The starting design is a nanobody whose CDR loops and framework both rest against its target, a VRR-NUC domain-containing protein from Eubacterium. All structures and binding effects here are computed, not measured.

Target: MLEKELEAKLRDAVKQQGGRAYKFTSPGNAGVPDRLVVFPEGKIGFIELKQPGKKPTKNQMLQMNRLTALGCRVYLLDSCARIPYVLEDTQSGLWPIYRWGLHGAL

Starting nanobody: EVQLVESGGGLVQPGGSLRLSCVGSGRGFRNYIVGWYRQAPGQEPEFLARITSLGYATYADSVKGRFTISRDLAKSTVYLQMDYLKPEDTAVYYCNAANPILLEDAWGQGTQVTVSS

In silico complex, binder last:
Amino acid sequence: MLEKELEAKLRDAVKQQGGRAYKFTSPGNAGVPDRLVVFPEGKIGFIELKQPGKKPTKNQMLQMNRLTALGCRVYLLDSCARIPYVLEDTQSGLWPIYRWGLHGAL
Amino acid sequence: EVQLVESGGGLVQPGGSLRLSCVGSGRGFRNYIVGWYRQAPGQEPEFLARITSLGYATYADSVKGRFTISRDLAKSTVYLQMDYLKPEDTAVYYCNAANPILLEDAWGQGTQVTVSS
């Protein structure tokens, strides 16, 4: 699956759930996540899109770790199957455990 | 690979206090979000608290004001201070380290906390 196909599916899913997806850039800050998704009540997520099996660059990991350390929701999205999980997690008031694979409990 | 070891569980009287420790090892542990969960027999796991590498904490409403999560990056350790313990706090307590960016997490083996007279 091409990265732009994944982006289109993400954008459509965000819209269907009442949100907006934006391209995110920060001049002078190489590696910031590709997308910013925004949902009602100010729920925000940063998303790095990758083709399946591709890893973030060192600069991308640095920027994503910085945002995560500040308490932002930051995700690597490398498959359409993860889209519903990422969007549900972005909109929750908690950082839910169930996305992390508790057997049968999540 | 990140590995976690919990300690500090035990038997305590109602109204007492206990401090749990979660020692992490492995590449990148400092960047993981570390959290505490508990599970009583026959129940689903319950989120309690989590903390980022910069120390920003989030708590479940059920424990806010009684439990405090903290992190010592130099010791690769995350603590859960539990005060005013009640019998309903009896459970196995688990530490989780998660990096959703890398789609990685790890769980500790669990430590038993029993609050009883």

Numbering runs sequentially along each chain, without an antibody scheme. In CDR3, Ile101 nestles against the target's Met61, Met64 and Val74. In CDR2, Thr52, Leu54 and Tyr56 cover a patch of target helix at Ala69 and Leu70. Framework residues Tyr37, Phe47 and Trp107 meet another hydrophobic stretch around target Leu94 and Ile97. Each mutant is compared with the working design, the best one so far.

What's the verdict on Leu54→Ala with Leu103→Phe?

Result: Favourable, with better predicted binding, so both changes stay. Ala54 keeps target Ala69 but gives up Leu70. Phe103 retains target Arg82 and also reaches Trp100, while binder Ile101 gains a backbone hydrogen bond to target Val74. The broad ring may cover more surface, though neither change is tested alone.

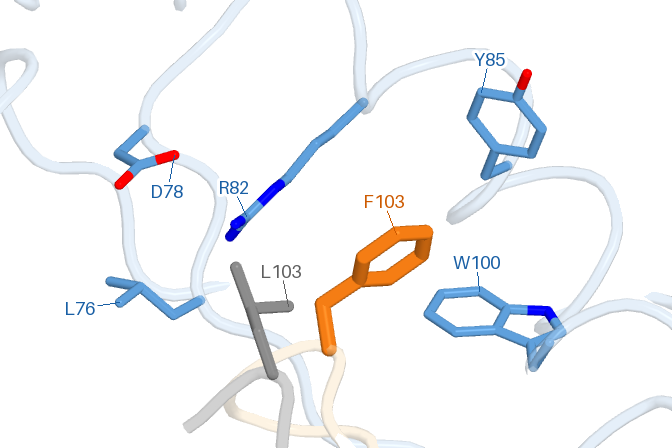
Leu103→Phe near target Arg82, Tyr85 and Trp100, with the old side chain gray, the new one orange and target residues blue. Only one of the repeated predictions is pictured each time, with dashes for its possible hydrogen bonds; the text counts only contacts that most of the models share.

Does Ile101→Trp make this a better binder?

Result: No, it is predicted to be worse, and isoleucine stays. Isoleucine fits against target Met61, Met64 and Val74, with backbone hydrogen bonds to Val74 and Leu76. Tryptophan cannot be placed reliably and may be too bulky for this spot.

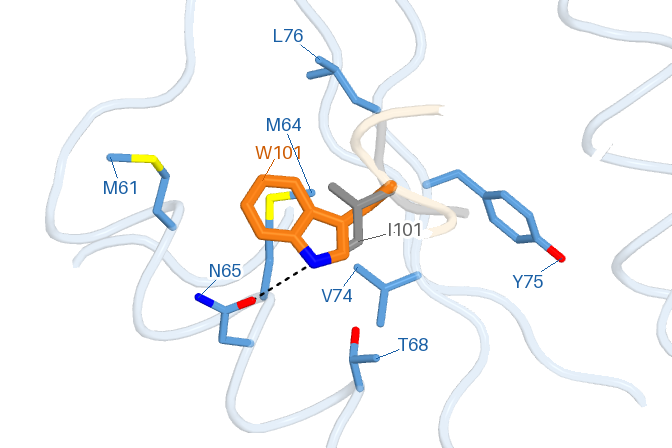
Ile101→Trp among target Met61, Met64, Val74 and Leu76.

Is Tyr56→Asp likely to improve, impair or maintain binding?

Result: It is expected to impair binding severely and is dropped. Tyrosine lies against target Leu70, whereas the mutant has no dependable placement. A short, charged side chain is probably a poor substitute for a ring covering leucine.

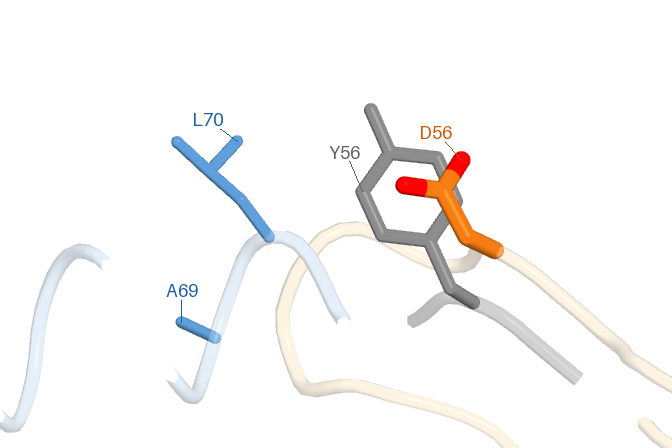
Tyr56→Asp beside target Ala69 and Leu70.

Plainly, do Asn31→Thr, Tyr56→Glu and Ile101→Val help or harm?

Result: Together they greatly harm predicted binding, and none is kept. The original residues touch target Asn65, Leu70 and the Met64 patch, respectively. The mutant's geometry is too uncertain to assign blame, although it again puts an acid at binder position 56.

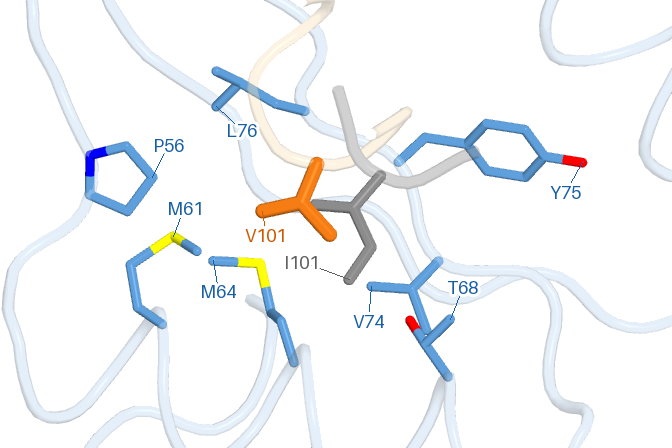
Ile101→Val with target Met61, Met64 and Val74.

Is the combination of Ala98→Val, Ile101→Val and Leu102→Asp deleterious?

Result: Yes, strongly so in the prediction, and it is discarded. Binder Ala98 only grazes target Pro96, as binder Leu102 does target Leu76 and Arg82. No trustworthy structure emerges for the mutant. Trimming the well-seated Ile101 or bringing a charge near hydrophobic surface could each be costly.

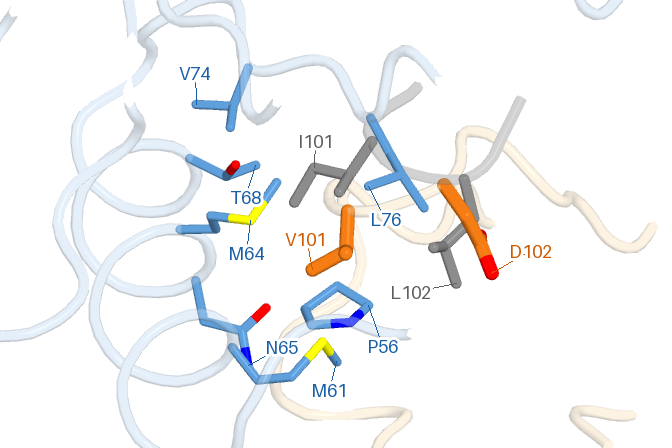
Ile101→Val and Leu102→Asp near target Pro56, Met61, Met64 and Leu76.

Does the Leu102→Phe mutant bind more poorly than the working design?

Result: No, it is predicted to bind more strongly, and the change is kept. Where leucine merely brushes target Leu76 and Arg82, phenylalanine settles against Pro56 and Met61. The ring appears to suit these nonpolar neighbours, even though binder Ile101 loses its own contact with target Met61.

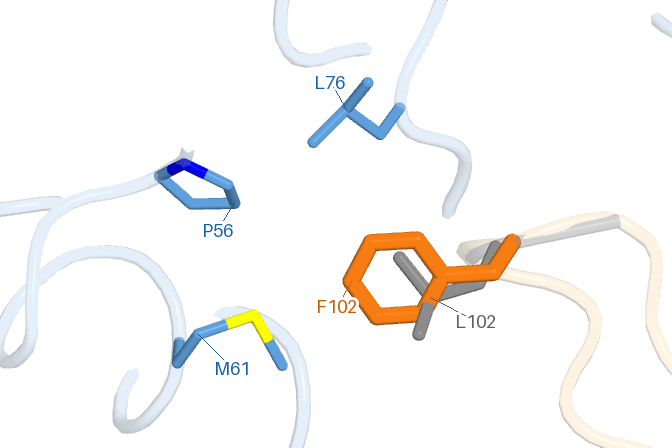
Leu102→Phe with target Pro56, Met61 and Leu76.

What's the verdict on Asn31→Leu, Ile33→Val and Pro100→Thr?

Result: Favourable. Modelled binding improves, and all three join the working design. In CDR1, Leu31 loosens the contact with target Asn65, while Val33 leaves target Trp95 and only skims Thr68. Thr100 touches target Trp95, as proline does.

The nanobody shifts, bringing its Ala98 onto target Trp95 and its Ile101 onto target Asn65, at the cost of the backbone bond to Val74. Removing proline may let CDR3 settle differently, but no single change can take the credit.

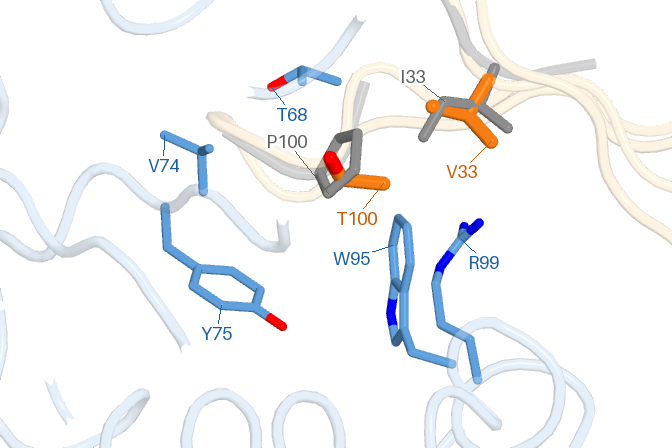
Pro100→Thr and Ile33→Val near target Thr68, Tyr75 and Trp95.

Does Thr100→Gly make a better binder?

Result: No, a far worse one by prediction, so threonine stays. Glycine gains a backbone hydrogen bond to target Leu76, but the nanobody moves, and its positions 98 and 100 both lose target Trp95. That lost packing, perhaps with a floppier loop, seems to outweigh the new bond.

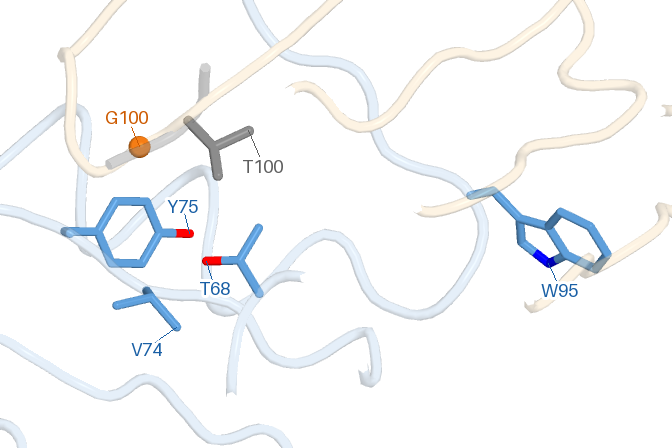
Thr100→Gly beside target Val74, Tyr75 and Trp95.

Should we expect Thr58→Lys to improve, impair or maintain binding?

Result: Predicted binding is roughly maintained, and the working design stands. Threonine, in CDR2, has no consistent partner. Lysine sits near the similarly positive target Arg73 while binder Arg50 ceases to, so one repulsion may simply replace another.

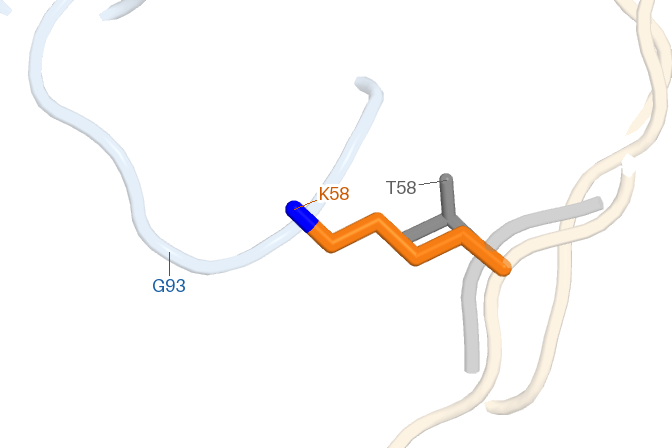
Thr58→Lys with target Gly93.

Do Ser53→Tyr, Tyr56→Arg and Ile101→Met help or harm?

Result: They harm computed binding badly and are set aside. Binder Ser53 scarcely reaches target Ala69, but Tyr56 and Ile101 both hold hydrophobic contacts. Disturbing those is a plausible cause, though the mutant cannot be modelled well enough to tell.

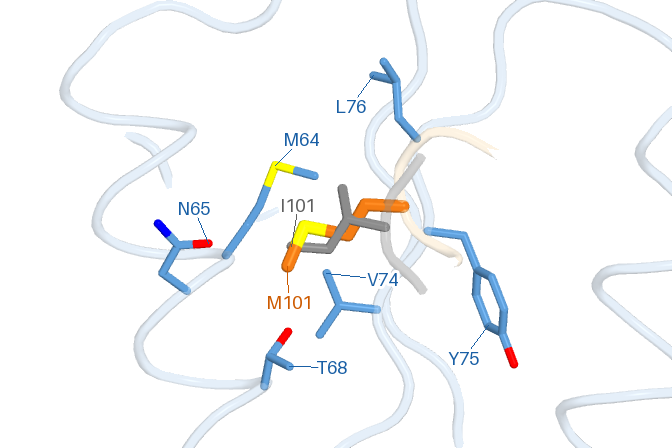
Ile101→Met among target Met64, Asn65, Val74 and Leu76.

Is Phe102→Arg with Asp105→Glu deleterious to binding?

Result: Yes, the predicted loss is large, and neither is kept. Phenylalanine covers target Pro56, Met61 and Leu76, whereas arginine finds no lasting contact. Binder position 105 trades target Trp95 for Trp100, and binder Ile101 loses its backbone bond to target Leu76. Losing the ring is a likely culprit, but the pair does not isolate it.

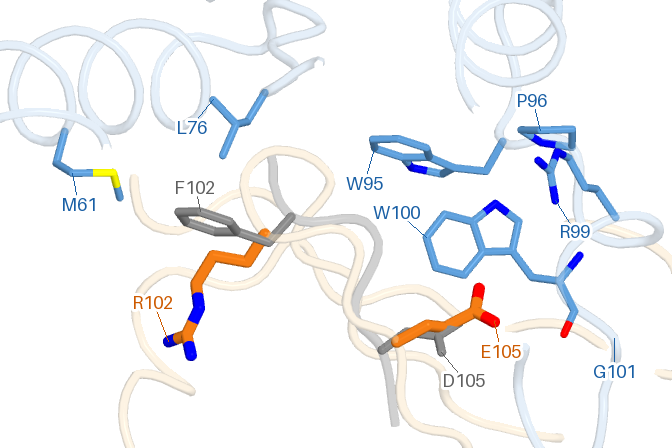
Asp105→Glu and Phe102→Arg with target Met61, Leu76, Trp95 and Trp100.

Does the Leu31→His mutant bind more poorly than the working design?

Result: No, predicted binding is comparable, and leucine stays. Histidine leans more fully on target Asn65, but binder Ile101 loses touch with that residue. Gains and losses across the interface appear to cancel.

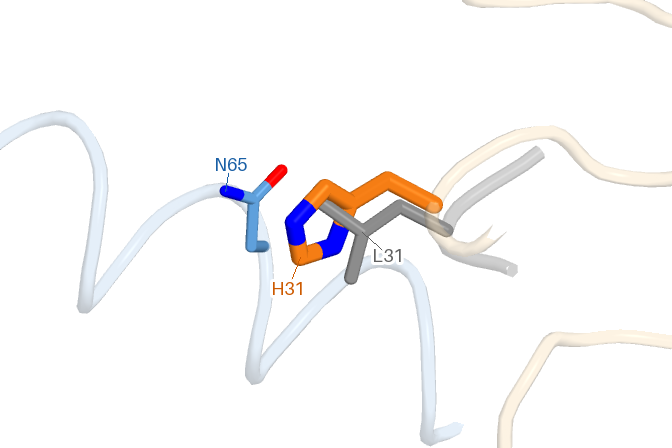
Leu31→His next to target Asn65.

What's the verdict on Tyr56→Asn with Thr100→Ser?

Result: Unfavourable, with weaker predicted binding, so both are dropped. Asn56 swaps tyrosine's contact with target Leu70 for a hydrogen bond to the Ala69 backbone. Ser100 keeps target Trp95, adds Tyr75 and bonds to the Val74 backbone. The new hydrogen bonds may not repay uncovering Leu70, though either change could be responsible.

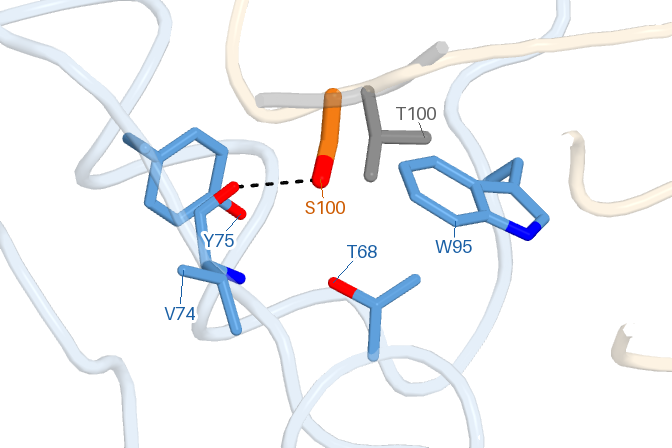
Thr100→Ser near target Val74, Tyr75 and Trp95.

Do Ile101→Asn and Asp105→Trp make a better binder?

Result: No, the prediction is far worse, and both are rejected. The original residues meet the target's Met64 patch and Trp95, respectively, and where their replacements sit is unclear. Polar asparagine may suit that patch poorly, but the added tryptophan could also interfere.

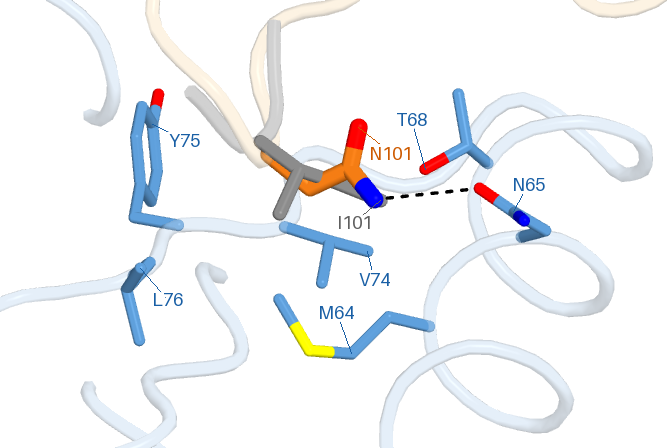
Ile101→Asn with target Met64, Asn65, Val74 and Leu76.

Is Ile101→Phe likely to improve, impair or maintain binding?

Result: It is expected to impair binding sharply, so isoleucine remains. The ring adds target Met61 and Thr68 but loses both the packing and the backbone bond at Leu76. The nanobody shifts, and its Phe103 leaves target Tyr75. As with tryptophan, extra bulk may keep the loop from seating well.

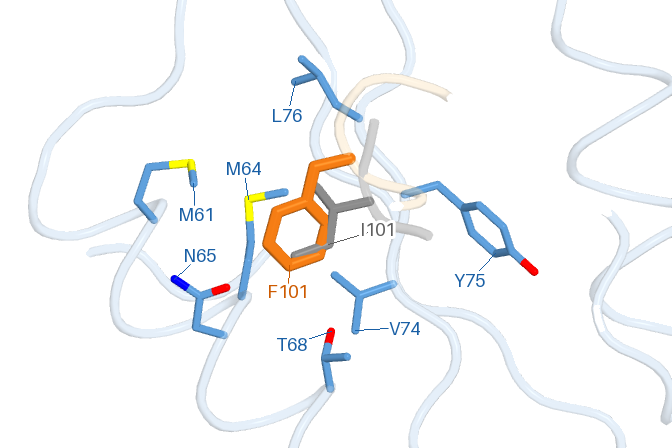
Ile101→Phe among target Met61, Met64, Thr68 and Leu76.

Does Asn96→Ser help or harm?

Result: It harms predicted binding and is not kept. Asparagine, at the base of CDR3, rests on target Pro96, while serine only brushes Ile97. The nanobody repositions, and its Ala98 and Thr100 come off target Trp95, suggesting that asparagine helps support the loop.

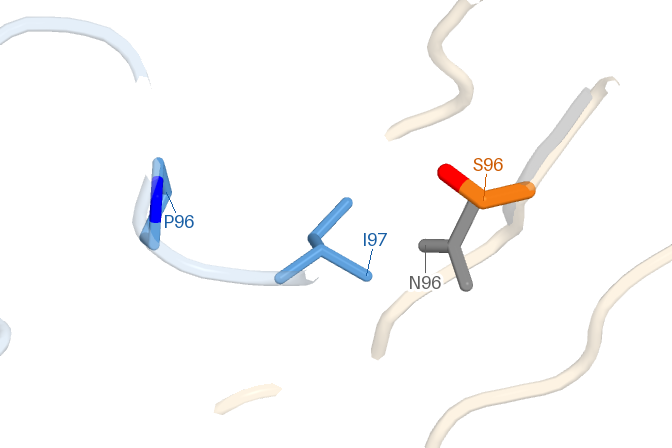
Asn96→Ser beside target Pro96 and Ile97.

The best design overall carries Asn31→Leu, Ile33→Val, Leu54→Ala, Pro100→Thr, Leu102→Phe and Leu103→Phe. Its predicted binding is far better than the starting design's, with moderate confidence in the modelled interface.

Final nanobody: EVQLVESGGGLVQPGGSLRLSCVGSGRGFRLYVVGWYRQAPGQEPEFLARITSAGYATYADSVKGRFTISRDLAKSTVYLQMDYLKPEDTAVYYCNAANTIFFEDAWGQGTQVTVSS

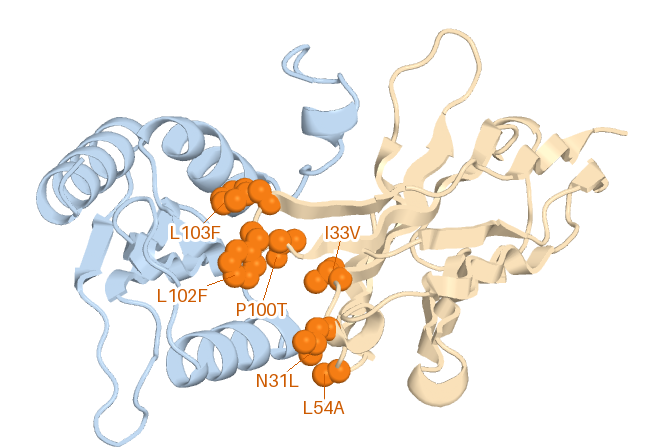
The whole final complex, with the target pale blue, the binder pale orange and side chains that differ from the start as orange spheres.

The predictions favour a binder whose CDR3 fits closely onto this target's hydrophobic surface. Position 101 does best as isoleucine, set against target Met64 and Val74 with its backbone bonded to Leu76. Phenylalanine at 102, over target Pro56 and Met61, is the one improvement shown on its own. Phe103, adopted as part of a pair, extends the cover to target Tyr75, Arg82 and Val86.

Around that core, the predictions favour binder Thr100 against target Trp95, binder Asn96 against target Pro96, and the ring of binder Tyr56 over target Leu70. The framework aromatics Tyr37, Phe47 and Trp107 also contribute contacts, though no mutant tests them, while positions 31 and 58 show some tolerance.

The clearest things to avoid in the binder are large rings at 101, glycine at 100, aspartate at 56 and serine at 96. Charges at 102 and other polar replacements at 56 also fare poorly, though only tested in combinations. In these models, an extra hydrogen bond seems a poor trade for well-fitted hydrophobic contact.